# Reshaping a minibinder against a Streptomyces HEPN domain protein

The target was a SAV-6107-like HEPN domain-containing protein from Streptomyces, possibly a single domain of it, and the binder had 84 residues.

Target sequence: MAIDRLTEAHRCGRLYAALAALERLGEGAHHSLGRPGTRRQVSTEPRKHLTVHLWQAGRYLAAAARRGEGPAAAVVFRQLPDLLPLRRELPGEIRDPAERARFQEGVQEQEAAIGKALAEL

Starting binder sequence: LSPTEKLIIKIEEIANQIIPVVFSSEKYDLEDEFKVVLALWQIVKKIIKTSNLDKKDKDKILAKVDKEEERFLKELKEKKKRKQ

In silico complex, binder last:
Amino acid sequence: MAIDRLTEAHRCGRLYAALAALERLGEGAHHSLGRPGTRRQVSTEPRKHLTVHLWQAGRYLAAAARRGEGPAAAVVFRQLPDLLPLRRELPGEIRDPAERARFQEGVQEQEAAIGKALAEL
Amino acid sequence: LSPTEKLIIKIEEIANQIIPVVFSSEKYDLEDEFKVVLALWQIVKKIIKTSNLDKKDKDKILAKVDKEEERFLKELKEKKKRKQ
């Protein structure tokens, strides 16, 4: 039970980083998921603040492709399925400091993974 | 609209956003279009499976999604053969 919550928080962090990267590729330097205030909102209420962007992932990919960022966006988009929960919705709330730390680790790990994957293009 | 109908509309919106760039004849480089289509449908299936809809409704939508996925993959395979 506690292990599942830490794993879910980490996954939320990875999902956030992937969606933020995809959004930036599709829409440029817009004020959305990449902003510190939005990151705090996501780390606190991931279901509420990530779900709308998950539904926009196709729009971000299409926009990125039209901007000449198709290969990069496709790499990020293909990582999304593995970052989604298997059995239940995204967590509604993350309050525990250990879970929040795991969220931040997830963000950092996914940013690094995306950076590595994009360098290989 | 029912929860089921709202979900179907969202699925159609995602597909409609991606289809034009995947099936464009020349302009968009997505590295591997088959992997993009596979990822799209895996995302859709996971959203349906983790939703709070009744099992019967989930099963109906998943069956429809499986048929659409098969159709899209066949069309993409045929498109790539015609370009060779």

The site was a largely helical surface. The target's W55, G58, R59 and A62 faced the binder's first helix, while its F77, R78, P81 and L84 faced the second. A binder loop reached toward the target's A65, R66, P71 and A74, and the far end of the second helix met a target loop carrying R87 and R88.

All structures and effects on binding described here were computed, so however reasonable they look, they remain predictions. Each trial altered the parent sequence, meaning the best design up to that point. Changes always refer to the binder.

## Trial 1: V36→D

V36→D, in the second helix, gave a predicted loss. The valine had rested against the target's A74, F77 and R78. Aspartate formed a salt bridge with R78 and touched the target's L61, but gave up A74 and F77. The ion pair apparently did not repay the cost of putting a charge in a nonpolar patch, and the change was dropped.

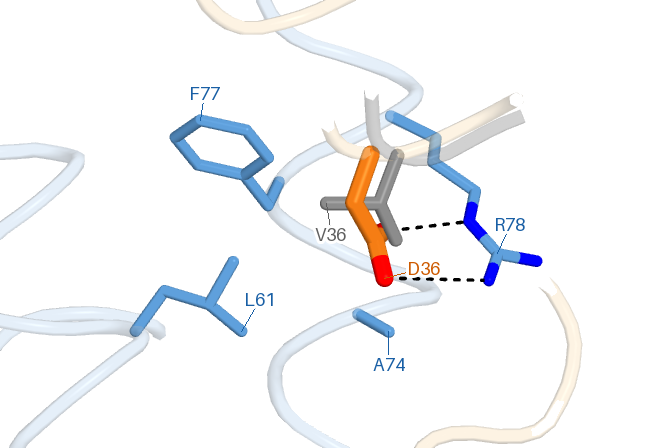
V36→D beside the target's L61, A74, F77 and R78, with the old side chain gray, the new one orange and target residues blue. In every panel, a dashed line is a polar contact in that particular model; the discussion ignores those that don't recur across predictions.

## Trial 2: A39→E

With A39→E, a turn further along, the modelled interaction got much weaker. Alanine had fitted among the target's F77, R78 and P81, and the variant could not be placed with confidence. Glutamate was probably a poor fit for that confined space, despite the nearby arginine.

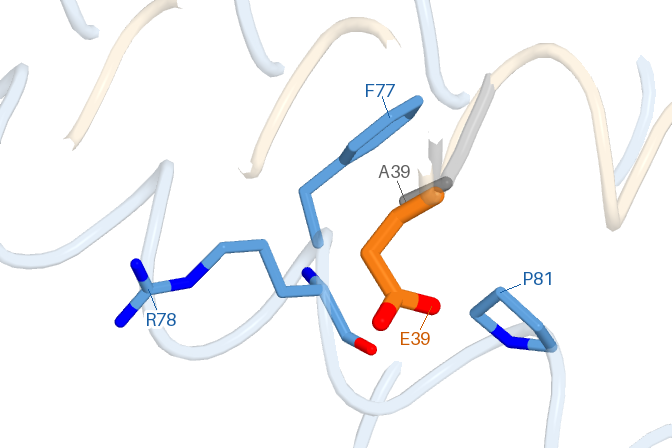
A39→E, overlaid on the parent's pose, with the target's F77, R78 and P81.

## Trial 3: I43→L

I43→L, also in the second helix, underperformed badly in silico. Isoleucine had contacted the target's F77, L80, P81 and L84, whereas leucine kept only F77 and L84. The binder's A39 also lost the target's P81. Since these side chains are isomers, the result suggested that branching mattered here as well as hydrophobicity.

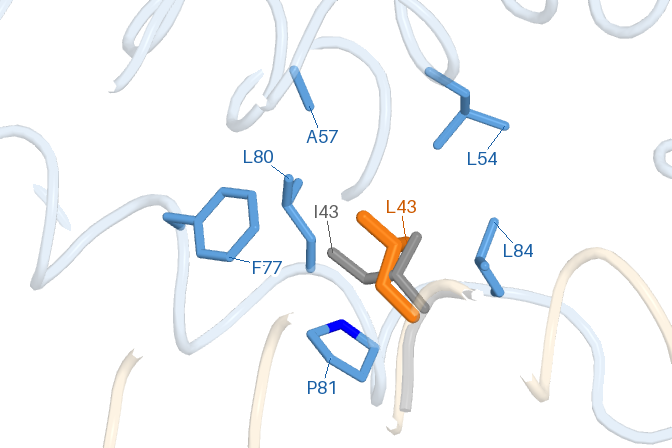
I43→L among the target's F77, L80, P81 and L84.

## Trial 4: L7→F, I18→F and E31→N

Together, L7→F, I18→F and E31→N were predicted to diminish binding sharply. In the first helix, L7 had touched the target's W55, and I18 its G58, L61 and F77. The loop residue E31 had paired with the target's R78. No reliable complex emerged. Crowding by the rings or loss of the salt bridge could have contributed, but the effects could not be separated.

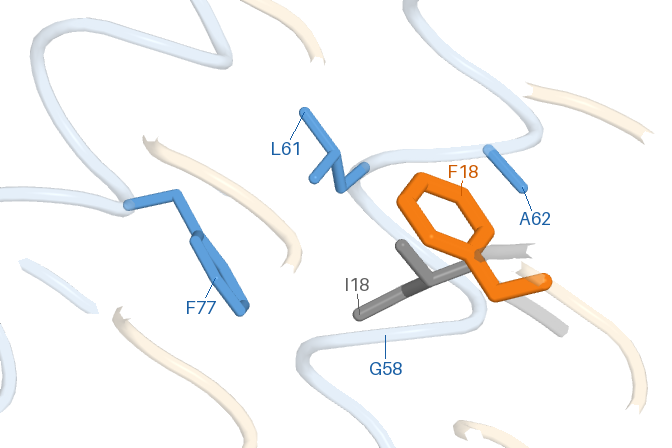
I18→F, superimposed on the parent's pose, near the target's G58, L61, A62 and F77.

## Trial 5: L30→S

The loop change L30→S produced a large predicted loss. Leucine had covered the target's G70 and A74, while serine made no lasting contact. The binder's Y28 picked up G70 but let go of the target's R66. Small target residues leave room for a bulky nonpolar partner, and serine was presumably too short and polar to serve.

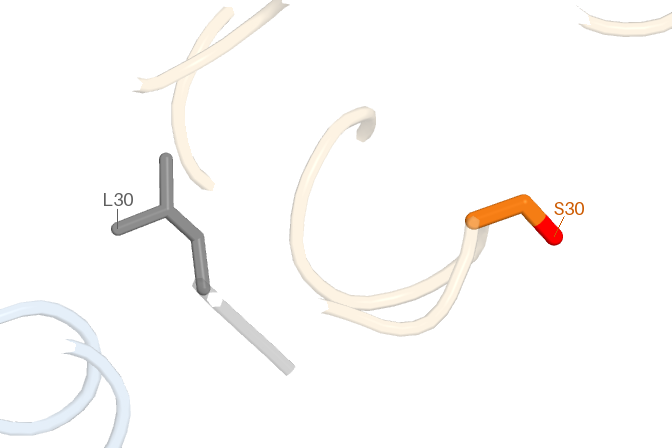
L30→S, with the parent laid onto the new pose and no target residue near enough to draw.

## Trial 6: T50→E

T50→E, late in the second helix, was expected to make a much weaker binder. Threonine had lain against the target's R87 and R88. Glutamate instead met the target's E89 and hydrogen bonded to the backbone of its L90. Further back, the binder's A39 and I43 lost the target's R78 and P81, respectively. Accommodating the longer, acidic side chain may have disturbed the seating of the helix.

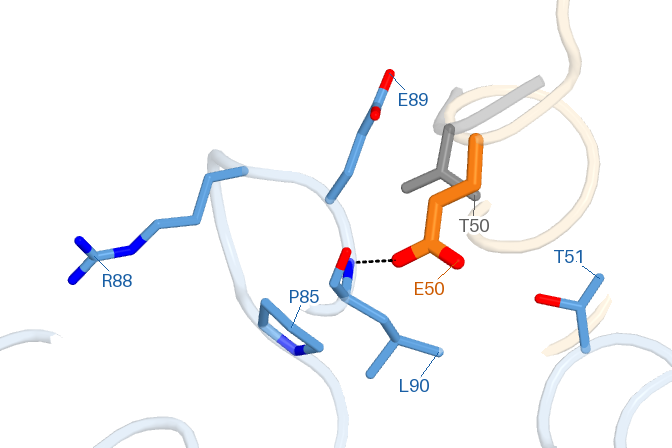
T50→E, with the parent laid onto the new pose, near the target's R88, E89 and L90.

## Trial 7: L30→P, K35→P and A39→V

The combination of L30→P, K35→P and A39→V fell far short of the parent sequence in silico. L30 had contacted the target's G70 and A74, K35 its R78, and A39 its F77, R78 and P81. The variant's position on the target was uncertain. Proline at 35 removed a like-charge pairing but could have distorted the helix, and valine added bulk in a close fit. No single change could be blamed.

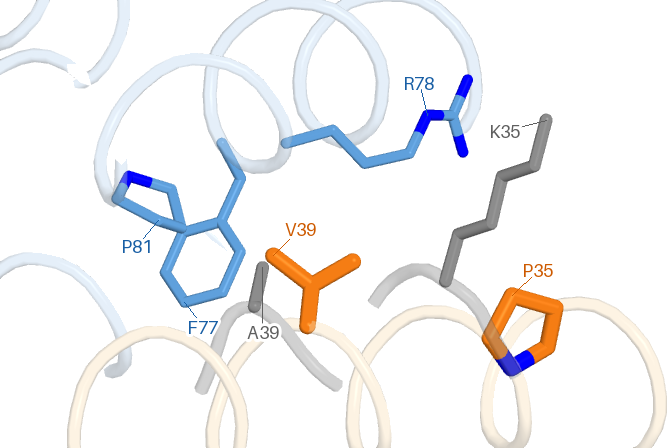
A39→V and K35→P with the target's F77, R78 and P81.

## Trial 8: V21→W

V21→W, in the first helix, made the modelled interaction far weaker. Valine had sat against the target's A62, which the larger tryptophan only grazed. In the adjoining binder loop, Y28 lost the target's A65 and R66, and L30 lost its G70. The indole seemed to displace the loop, and a new salt bridge from the binder's D32 to the target's R78 did not compensate.

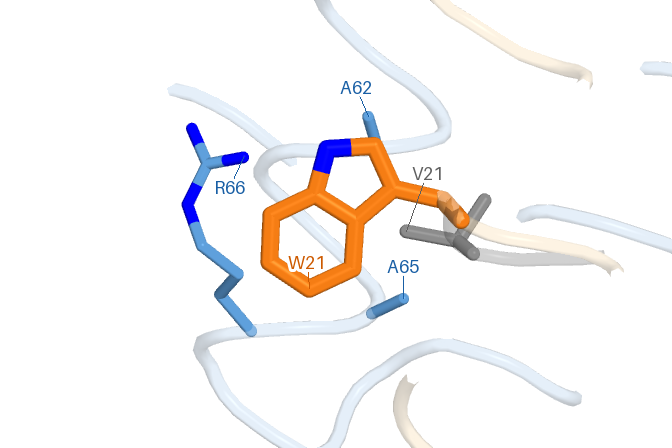
V21→W beside the target's A62, A65 and R66.

## Trial 9: A39→G

A39→G was predicted to diminish binding greatly. Without the methyl group that had met the target's F77, R78 and P81, no dependable binding arrangement was found. Glycine may have left a cavity or loosened the helix. Taken with the glutamate and valine variants, this pointed to a position closely matched to alanine.

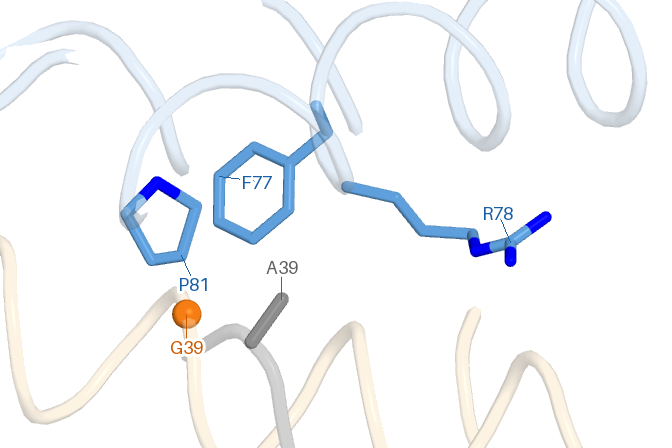
A39→G with the target's F77, R78 and P81.

## Trial 10: L30→N, V36→L and K46→M

A large predicted loss followed L30→N, V36→L and K46→M. L30 and V36 had covered the target's surface around A74, while K46 had touched its L84 and hydrogen bonded to its P81 backbone. The variant could not be positioned reliably. Methionine cannot donate lysine's side-chain hydrogen bond, and asparagine made position 30 polar, but each change's share remained unknown.

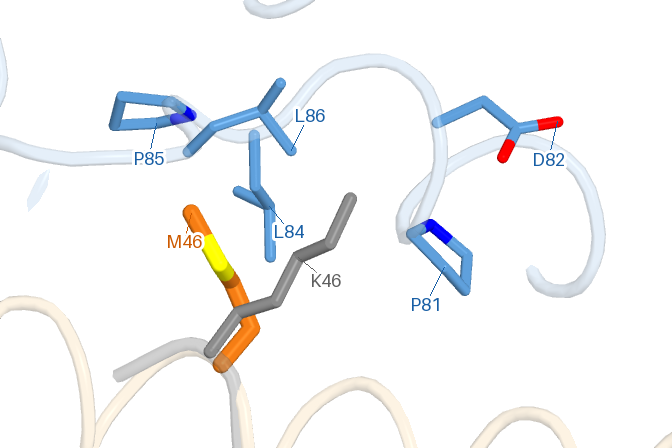
K46→M, placed on the parent's pose, near the target's P81, L84 and P85.

## Trial 11: S24→G

S24→G, in the binder loop, was predicted to boost binding. Neither serine nor glycine made a steady contact with the target. Elsewhere, the binder's Q17 gained hydrogen bonds to the backbone of the target's W55 and G58, while the binder's I18 lost the target's F77. Glycine's conformational freedom may have let the first helix settle differently, though that link was indirect. This variant became the parent sequence.

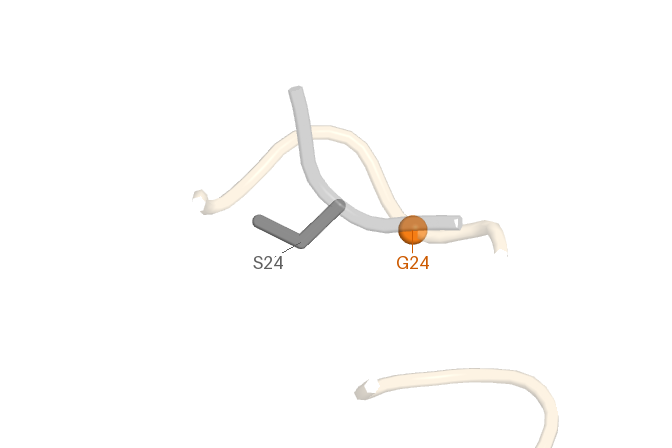
S24→G, with no target residue close enough to be shown.

## Trial 12: D29→E, K35→Q and V36→G

D29→E, K35→Q and V36→G together underperformed the new parent sequence by a wide margin in silico. D29 had touched the target's P71, K35 its R78, and V36 its A74, F77 and R78. No trustworthy complex was obtained. Stripping away the valine side chain was a plausible cause, consistent with the earlier aspartate result, but it was not tested alone.

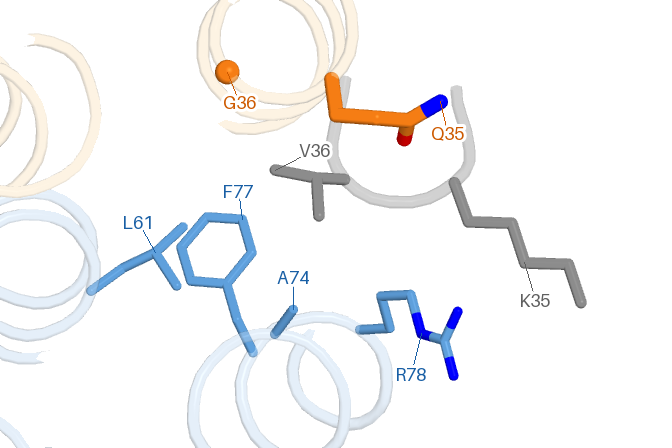
V36→G and K35→Q, overlaid on the parent's pose, with the target's A74, F77 and R78.

## Trial 13: K10→N

After K10→N, in the first helix, the design was expected to be a far weaker binder. Lysine had lain against the target's W55, and the variant's placement was unresolved. Lysine's long aliphatic stem can cover an indole ring, whereas asparagine is short and less comfortable in a helix. Either difference might have mattered.

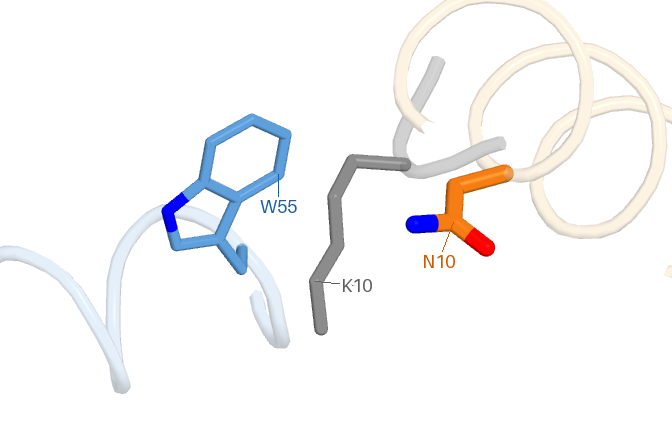
K10→N, superimposed on the parent's pose, beside the target's W55.

## Trial 14: D29→E, E31→K and K49→E

The modelled interaction weakened greatly with D29→E, E31→K and K49→E. Position 29 kept its contact with the target's P71, and position 49 merely went from brushing the target's L86 to brushing its R88. Reversing the charge at 31 removed the salt bridge to the target's R78 and a contact with its L121. The binder's Q17 also lost its bonds to the target's W55 and G58. The lost ion pair was a likely contributor, though not an isolated one.

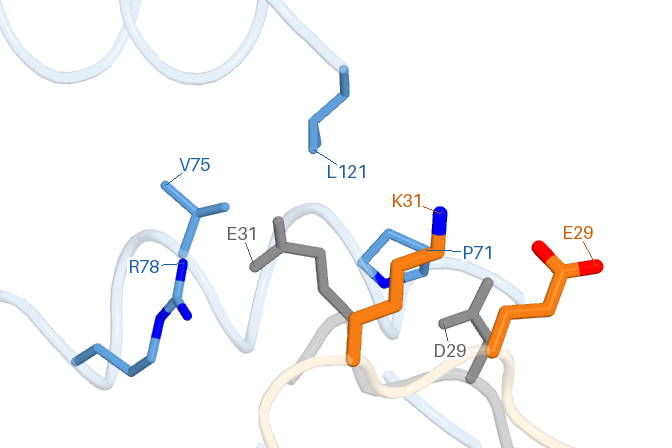
E31→K and D29→E near the target's P71, R78 and L121.

## Trial 15: I14→F, K49→L and T50→G

The set I14→F, K49→L and T50→G gave a predicted gain. Isoleucine at 14 had touched the target's W55, and phenylalanine reached both W55 and F77, bridging aromatic residues on separate target helices. Where K49 had only skimmed the target's L86, leucine settled against its R87. Glycine largely gave up threonine's contacts with the target's L86, R87 and R88.

The binder's I11, V21 and L30 also gained the target's W55, R66 and L61, respectively. Broader nonpolar packing could explain the result, although credit belonged to the set as a whole. All three changes entered the parent sequence.

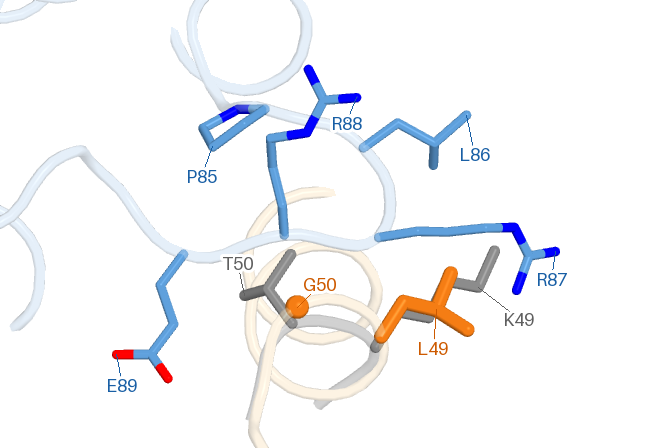
T50→G and K49→L along the target's L86, R87, R88 and E89.

## Trial 16: L49→I

L49→I left predicted binding essentially unchanged. Both side chains rested against the target's R87, while the binder's K46 traded a hydrogen bond to the target's L84 backbone for contact with its P81. This peripheral position seemed less particular about branching than position 43. Leucine was retained.

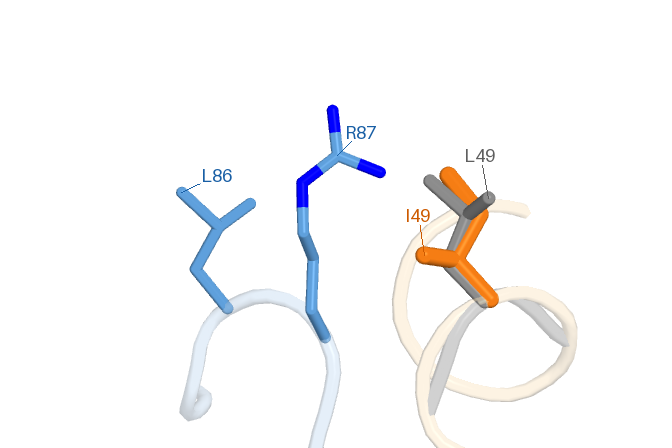
L49→I beside the target's L86 and R87.

## Trial 17: L7→W

L7→W performed about as well as the parent sequence in silico. Tryptophan contacted the target's W55, as leucine had, but the binder's I11 lost W55 and its F14 lost the target's F77. The larger ring appeared to be tolerated without adding anything overall, and it was not kept.

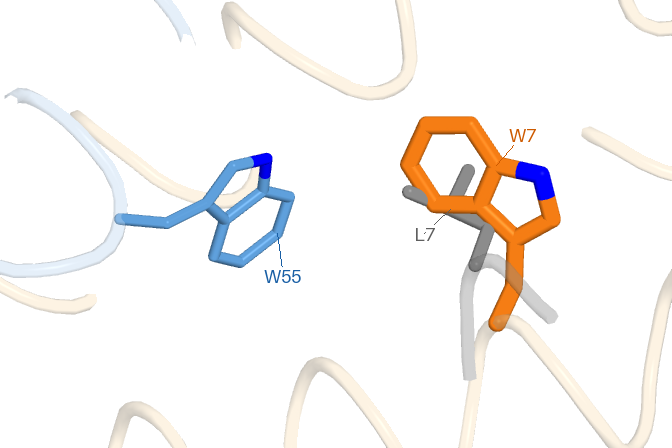
L7→W against the target's W55.

## Trial 18: I18→S, I47→L and L49→E

Combining I18→S, I47→L and L49→E was predicted to diminish binding substantially. Serine scarcely reached the target's G58, which I18 had covered, and the binder's Q17 lost its hydrogen bonds to the target's W55 and G58. Leucine at 47 kept the target's L54 and W55. Residue 49 exchanged packing on the target's R87 for a backbone hydrogen bond to its R88. Lost nonpolar contact at 18 and 49 was a reasonable but unproven explanation, and the set was discarded.

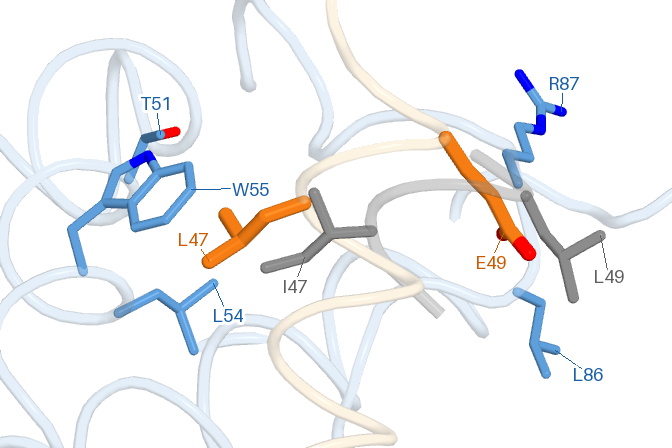
I47→L and L49→E near the target's L54, W55, L86 and R87.

## The final design

The best design came from trial 15 and carried I14→F, S24→G, K49→L and T50→G. It was expected to be a much stronger binder than the starting sequence, and its interface was modelled with confidence.

Final binder sequence: LSPTEKLIIKIEEFANQIIPVVFGSEKYDLEDEFKVVLALWQIVKKIILGSNLDKKDKDKILAKVDKEEERFLKELKEKKKRKQ

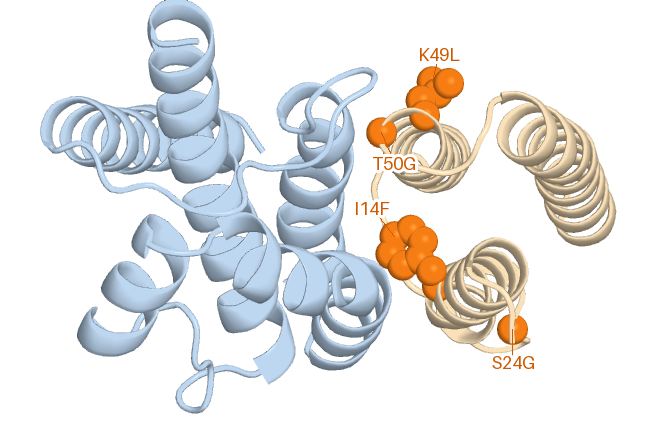
The final complex, with the target pale blue, the binder pale orange and the side chains that differ from the start as orange spheres.

## What this target wants from a binder

The predictions favored closely fitted nonpolar side chains around the target's F77. On the binder's second helix, that meant valine at 36, alanine at 39 and isoleucine at 43, supported by L40 and I47. On the first helix, they favored a long side chain at 10 against the target's W55 and a compact one at 21 against its A62. The binder loop did best with leucine at 30 and, away from the target, glycine at 24. Phenylalanine at 14, leucine at 49 and glycine at 50 were favored as a group.

The best model also kept the binder's Q17 and K46 bonded to the target backbone and its E31 paired with the target's R78, although none was changed alone. Binder positions 7 and 49 each tolerated an alternative hydrophobic residue.

The predictions argued against acidic residues at binder positions 36, 39 or 50, even with target arginines nearby, and against excess bulk at 21 or short polar residues at 10 and 30. New salt bridges and hydrogen bonds did not rescue designs that lost their nonpolar fit.